# Substitutions in a minibinder against Arabidopsis NifU-like protein 4

The target is mitochondrial NifU-like protein 4 from Arabidopsis thaliana. Its site is largely helical, with an acidic patch and a hydrophobic surface. The minibinder has 65 residues. All structures and binding outcomes described here come from computation, and none has been measured.

Target sequence: LNSRTKDSALPSLNSSLLAQKWNFLGGQRRTMFIQTQSTPNPSSLMFYPGKPVMEVGSADFPNVRSALGSPLAKSIYSIDGVVRVFFGSDFVTVTKSDDVSWDILKPEIFAAVMDFYSSGQPLFLDSQAAAAKDTAISEDDSETVAMIKELLETRIRPAVQDDGGDIEYCGFDPESGIVKLRMQGACSGCPSSSVTLKSGIENMLMHYVSEVKGVEQEFDGEDEEGTLSGEMRVE

Starting binder sequence: LPPPMSEAEFDAMLRRMVERFLARGNTDIDALEELMRRLLRAVPGPTEEMRRSVERQLRRFARAQ

Folding the sequences together gives this model.
Amino acid sequence: LNSRTKDSALPSLNSSLLAQKWNFLGGQRRTMFIQTQSTPNPSSLMFYPGKPVMEVGSADFPNVRSALGSPLAKSIYSIDGVVRVFFGSDFVTVTKSDDVSWDILKPEIFAAVMDFYSSGQPLFLDSQAAAAKDTAISEDDSETVAMIKELLETRIRPAVQDDGGDIEYCGFDPESGIVKLRMQGACSGCPSSSVTLKSGIENMLMHYVSEVKGVEQEFDGEDEEGTLSGEMRVE
Amino acid sequence: LPPPMSEAEFDAMLRRMVERFLARGNTDIDALEELMRRLLRAVPGPTEEMRRSVERQLRRFARAQ
């Protein structure tokens, strides 16, 4: 079988198939090679299993509790030092704590991903319909909100996803002119990358939509005691 | 930085704006024109084709009334 570029954990076949009779499995006992890619957040790393992850949209797991519905996210969270998991279309972004190195985490994450795909388990235990896009335009949306959602979806989201994350539209206050967004995956938790992304989105929205006066980040309950979102006080 | 808005992208945005007005039963052509012209003013270096797109989409809307 055709093997992708692989980590050096095990050697790939160099086309000597007849000389390696015990390796007729296409090189390795596993058929998957997981590539990694850096993100602007050095505490985050993208893992490409070479297979689809999300069929539609993305999924952000800011804590272990949010991951319980996904066998893959749960298994990755069981690794000490993992603080966030994010699923894109064909990649998984893992965010680590500062006190652990990628050299230690990468082999365990590779194993968790490989085991998931070999297990045949579904990505989500509950057969949830794909979440409606946060930027789906509803009949109740003003034209201002419709323009905001369109610009986010067409001009911003692709670049954010290339960096291992996503953004979520949380709302627009027409009196203040403030758009609320939530950063997900690699884009959350890193001050420099979050500020740069927020500023770029703010400049673009204010330029094309005169009603927009600014953008504010909405956090997963970490900013101020978001009181009655106590279920969002993830530790 | 996002790339400059192309003529095709601009026309598609106007077309979707028309479609939203029609779907909502909004018949206010003056409001629609103002929104389109605001978008045109925001585009750096708008082309003649973009200006023609505004006129074309407004005529399309008017015919649907």

In the starting design, Arg16, Arg20 and Arg24 of binder helix 1 face the acidic patch around target Glu143 and Glu150, and binder Glu9 pairs with target Arg155. Helix 2 reaches target His207, Tyr208 and Glu211, while the N-terminal loop meets target Arg155, Met204 and Tyr208.

## 1. R20L

Binder Arg20, in helix 1, forms salt bridges with target Glu143 and Glu150 and rests against Ala146. The R20L variant's affinity is estimated to be far lower than that of the starting design, which remains the running best. The variant cannot be placed reliably on the target, so its contacts are unknown. Leucine probably leaves both carboxylates without an important charged partner.

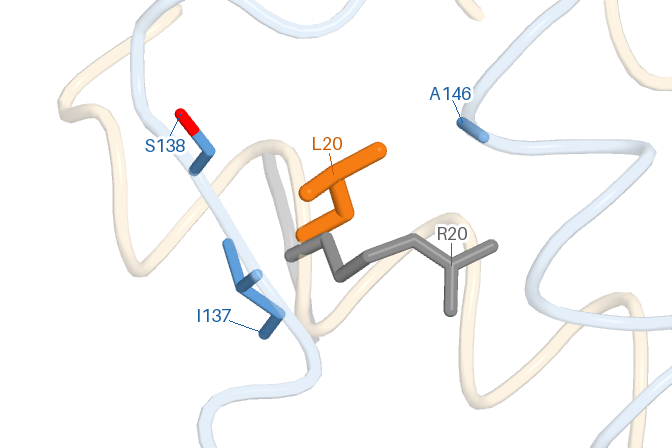
R20L near target Ile137, Ser138 and Ala146, with the old binder overlaid on the new pose (old side chain gray, new orange, target residues blue). Here and below, any dashes link polar atoms that lie close in one sampled model; only those that persist from model to model count as bonds in the text.

## 2. R24Y + P44S

Binder Arg24, in helix 1, pairs with target Glu143 and hydrogen-bonds to the Asp141 backbone, while binder loop residue Pro44 only grazes target Tyr208. The prediction is that R24Y + P44S reduces binding, and the pair is dropped. No dependable bound arrangement emerges. Losing a positive charge at the acidic patch is a plausible cause, although the substitutions are not tested separately.

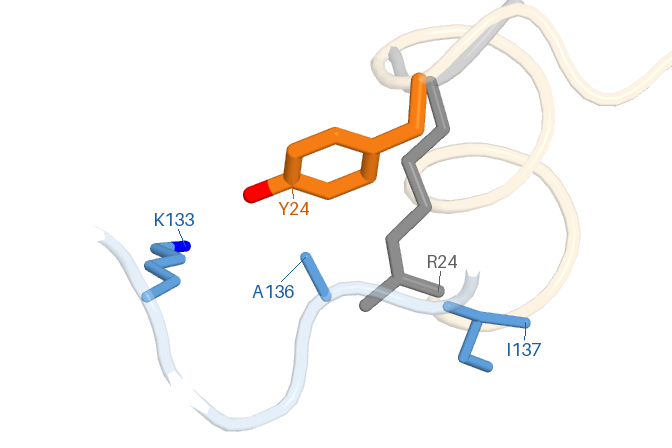
R24Y near target Lys133, Ala136 and Ile137, with the old binder overlaid on the new pose.

## 3. P3S + E9D

Binder Pro3, in the N-terminal loop, makes a backbone hydrogen bond to target Arg155, with which Glu9 of binder helix 1 forms a salt bridge. The predicted outcome is essentially no change in affinity, and the starting design stays. Ser3 and Asp9 preserve both interactions, which may explain the tolerance. Binder Leu1 gains hydrophobic contacts, while Met13, Phe21 and Arg38 lose interactions.

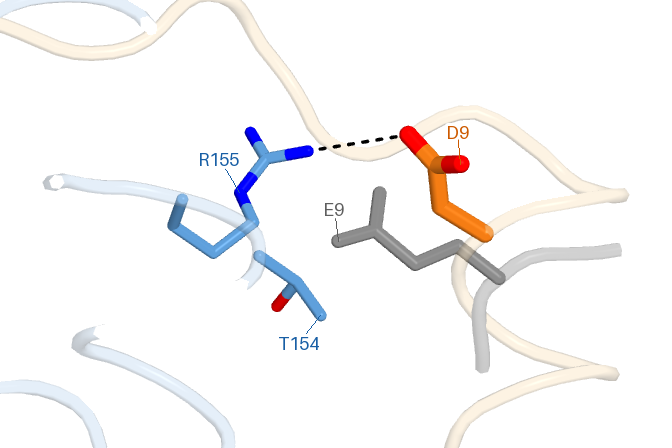
E9D beside target Thr154 and Arg155.

## 4. R20H

Histidine replaces binder Arg20, the partner of target Glu143 and Glu150. Affinity is estimated to be far below that of the running best, and the substitution is discarded. The pose is too uncertain to assign contacts. Histidine is polar but shorter than arginine and mostly neutral, so it probably cannot bridge the two glutamates.

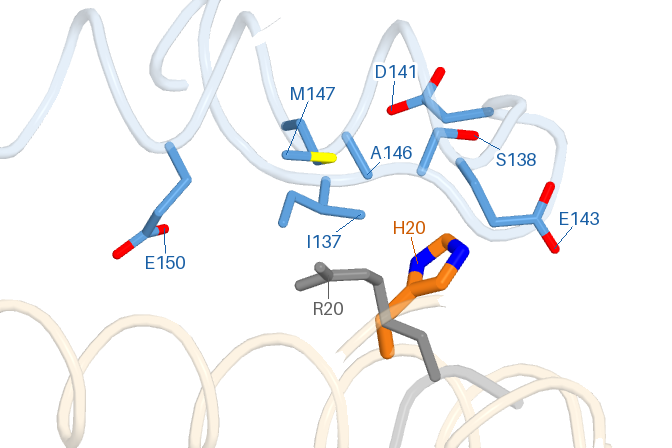
R20H among target residues including Glu143, Ala146 and Glu150.

## 5. L1F + P3L

In the binder's N-terminal loop, Leu1 has no persistent target contact, and Pro3 bonds through its backbone to target Arg155. L1F + P3L is predicted to enhance binding and becomes the running best.

Phe1 settles against target Ile156, Ala159, Leu197, Gly200, Ile201 and Met204. Leu3 lies on target Met204 and His207 and makes a backbone hydrogen bond to Tyr208, while the backbones of binder Pro2 and Pro4 now engage target Arg155. Burial of hydrophobic surface likely drives the gain, though neither substitution can be credited alone.

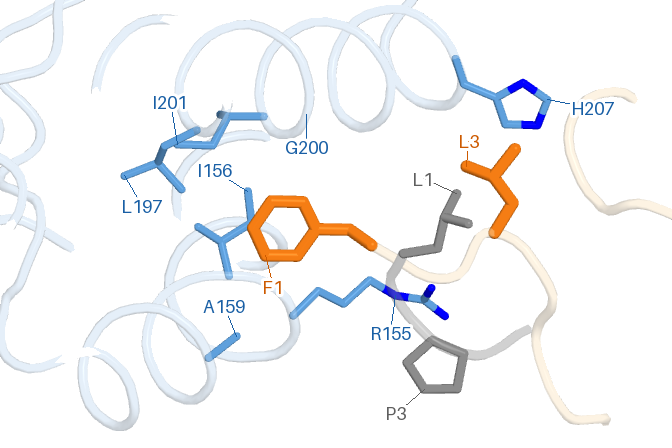
L1F + P3L with target residues including Ile156, Leu197, Ile201 and His207.

## 6. P2N

Binder loop residue Pro2 makes a backbone hydrogen bond to target Arg155. The predicted outcome of P2N is a gain of affinity, and it is carried forward with Phe1 and Leu3. Asn2 makes the same bond, so the contacts do not explain the gain. Removing proline's ring may let the loop fit more easily.

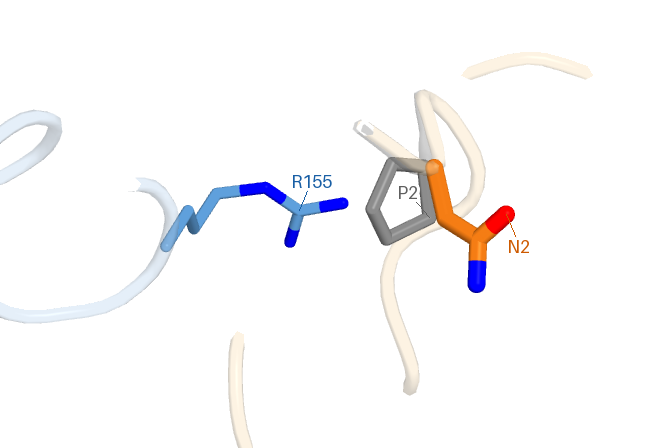
P2N beside target Arg155.

## 7. F1Y + P44I

Binder Phe1 covers the hydrophobic surface around target Ile156 and Ile201, and binder Pro44 makes marginal contact with target Tyr208. The variant's estimated affinity is lower than that of the running best, and it is set aside.

Tyr1 gains target Arg155 but loses Ala159, Ile201 and Met204. Binder Leu3 leaves target Met204 and His207, and Ile44 now touches the latter. The added hydroxyl may suit this nonpolar surface poorly and shift the loop, but P44I could also contribute.

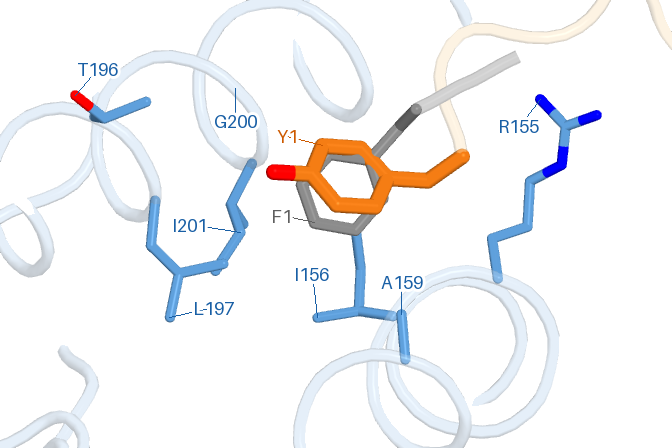
F1Y with target residues including Arg155, Ile156, Leu197 and Gly200.

## 8. F1L + L3F

Binder Phe1 spans the hydrophobic surface, and Leu3 rests on target Met204 and His207. Exchanging these side chains is predicted to reduce binding, so the running best stands. Leu1 keeps target Ile156, Gly200 and Ile201 but loses Ala159, Leu197 and Met204, while Phe3 adds target Asn203. A ring at position 3 apparently does not replace one at position 1.

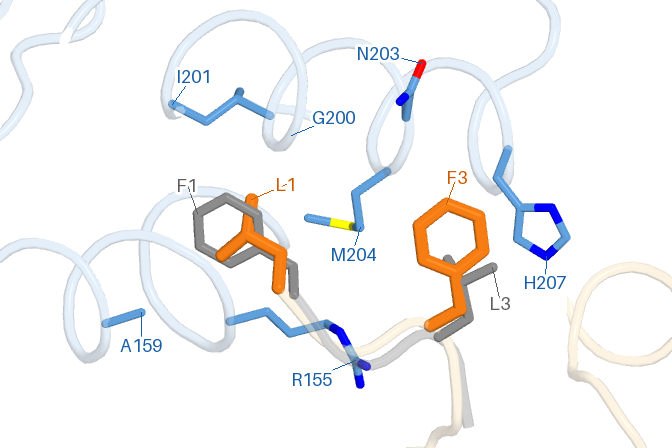
F1L + L3F with target residues including Ile201, Asn203, Met204 and His207.

## 9. R16H + A42Q

Arg16 of binder helix 1 forms a salt bridge with target Glu150. Ala42 of helix 2 touches target Tyr208 and bonds through its backbone to His207. The predicted outcome is a large loss of affinity, and neither substitution is kept.

His16 hydrogen-bonds to target Glu150 and touches Glu153 and Thr154, while Gln42 retains alanine's contacts. The salt bridge at position 16 disappears, as does that between binder Glu9 and target Arg155. Lost charge pairing is the likely cause, although R16H is not isolated.

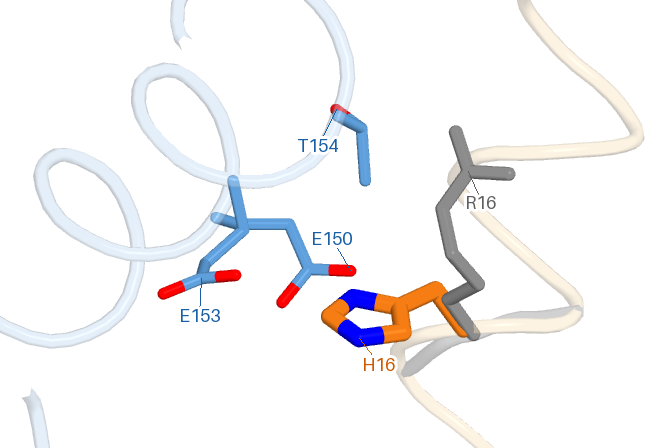
R16H near target Glu150, Glu153 and Thr154, with the old binder overlaid on the new pose.

## 10. M36Q

Met36, in binder helix 2, has no lasting contact with the target. The M36Q variant's affinity is estimated to be close to that of the running best, and it is not adopted. Gln36 likewise has no stable target partner, which probably explains the tolerance despite some contact changes elsewhere.

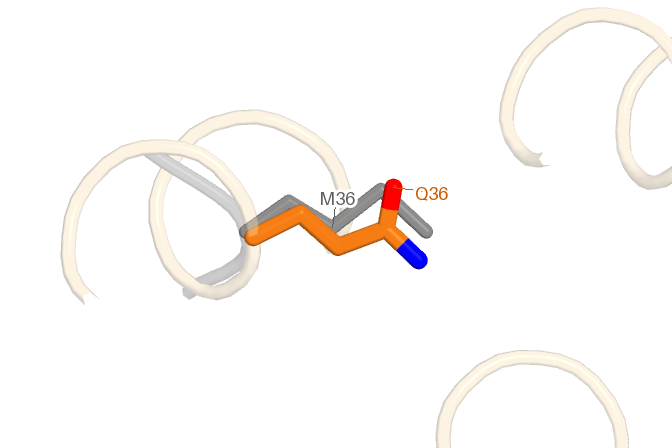
M36Q, with no target residue near enough to be drawn.

## 11. R20N + R24N

Binder Arg20 pairs with target Glu143 and Glu150, while Arg24 pairs with target Glu143 and bonds to the backbones of Ser138 and Asp141. R20N + R24N is predicted to reduce binding greatly and is rejected.

Asn20 hydrogen-bonds to target Glu150, and Asn24 to the backbone of target Ile137, but the salt bridges are gone, along with that of binder Glu9. Short neutral amides appear unable to replace long cationic side chains at this patch.

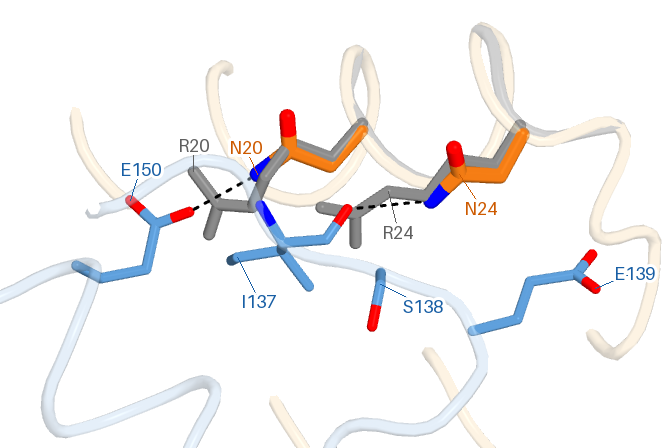
R20N + R24N near target Ile137, Ser138, Glu139 and Glu150, with the old binder overlaid on the new pose.

## 12. F1L + P4E

Binder Phe1 occupies the hydrophobic surface, and Pro4, in the same loop, makes a backbone hydrogen bond to target Arg155. The predicted outcome is little change in affinity, and the running best is retained. Leu1 loses target Ala159 and Leu197 but keeps Met204, and Glu4 preserves the backbone bond. Glu4 might offset the reduced packing, but the contacts do not establish this.

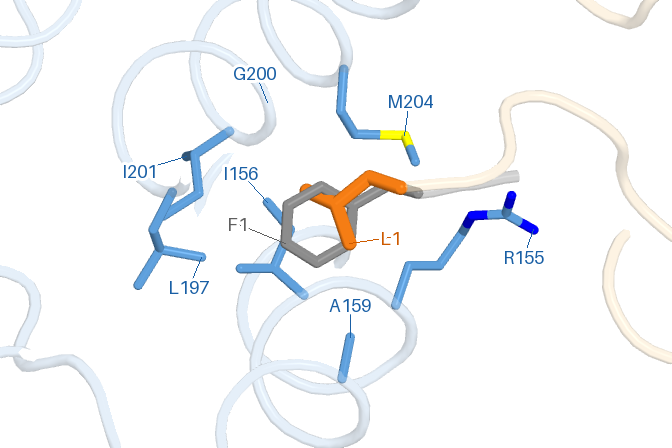
F1L with target residues including Ile156, Gly200, Ile201 and Met204.

## 13. F1L + L3P

These substitutions restore the starting residues in place of binder Phe1 and Leu3, which together contact target residues including Ile156, Met204 and His207. Affinity is estimated to be lower than that of the running best, and the reversion is dropped.

Leu1 only brushes target Arg155 and Ala159, and Pro3 keeps just a backbone bond to Arg155. The loop's hydrophobic packing therefore seems to matter even with Asn2 present.

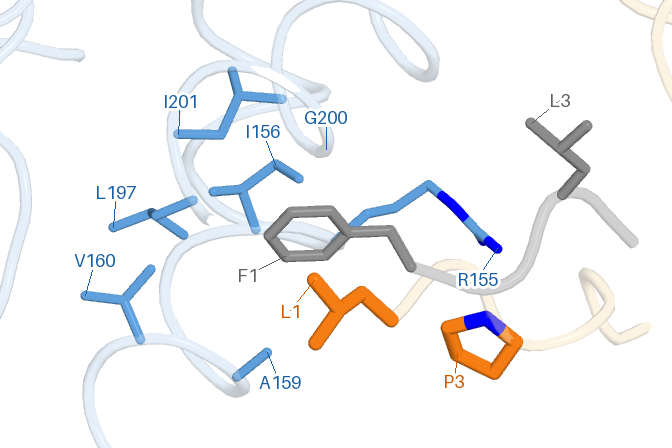
F1L + L3P with target residues including Arg155, Ile156 and Ala159.

## 14. P4E + L35H

Binder Pro4 bonds through its backbone to target Arg155, and Leu35 of binder helix 2 lies against target Glu143. The pair is predicted to enhance binding and is carried forward.

Glu4 and His35 make the same contacts as their predecessors, leaving the gain unexplained. An acid near target Arg155 and a polar ring beside Glu143 may better match their surroundings, but their separate contributions are unknown.

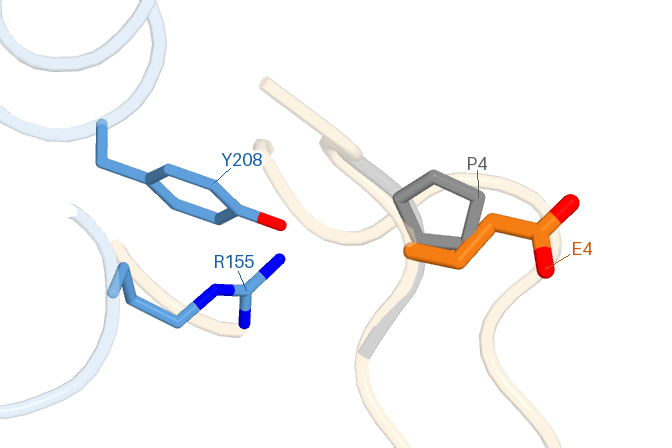
P4E beside target Arg155 and Tyr208.

## Final design and target preferences

The best design overall carries L1F + P2N + P3L + P4E + L35H. Its predicted binding is far better than that of the starting design, and its interface is modelled with moderate confidence.

Final binder sequence: FNLEMSEAEFDAMLRRMVERFLARGNTDIDALEEHMRRLLRAVPGPTEEMRRSVERQLRRFARAQ

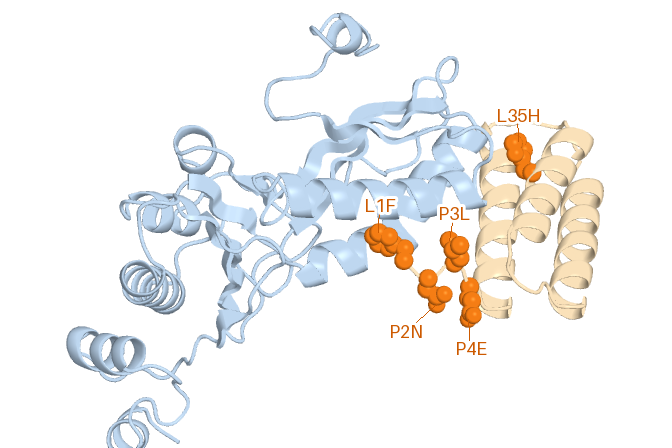
The whole final complex, with the target pale blue, the binder pale orange and side chains that differ from the start shown as orange spheres.

At the acidic patch, the predictions favor arginine at binder positions 16, 20 and 24, opposite target Glu143 and Glu150. The evidence is firmest for position 20, the only one of these substituted alone. Binder Glu9 and Arg38 add salt bridges to target Arg155 and Glu211, respectively. Binder Met5, Met13, Met17 and Leu39 supply packing whose importance is untested.

At the hydrophobic surface, the predictions favor binder Phe1 together with Leu3, in a loop whose backbone bonds to target Arg155 and Tyr208. They also favor Asn2, and Glu4 combined with His35, for less certain reasons. They argue against replacing the helix 1 arginines with neutral residues and, in the combinations tried, against tyrosine at position 1 and phenylalanine or proline at position 3.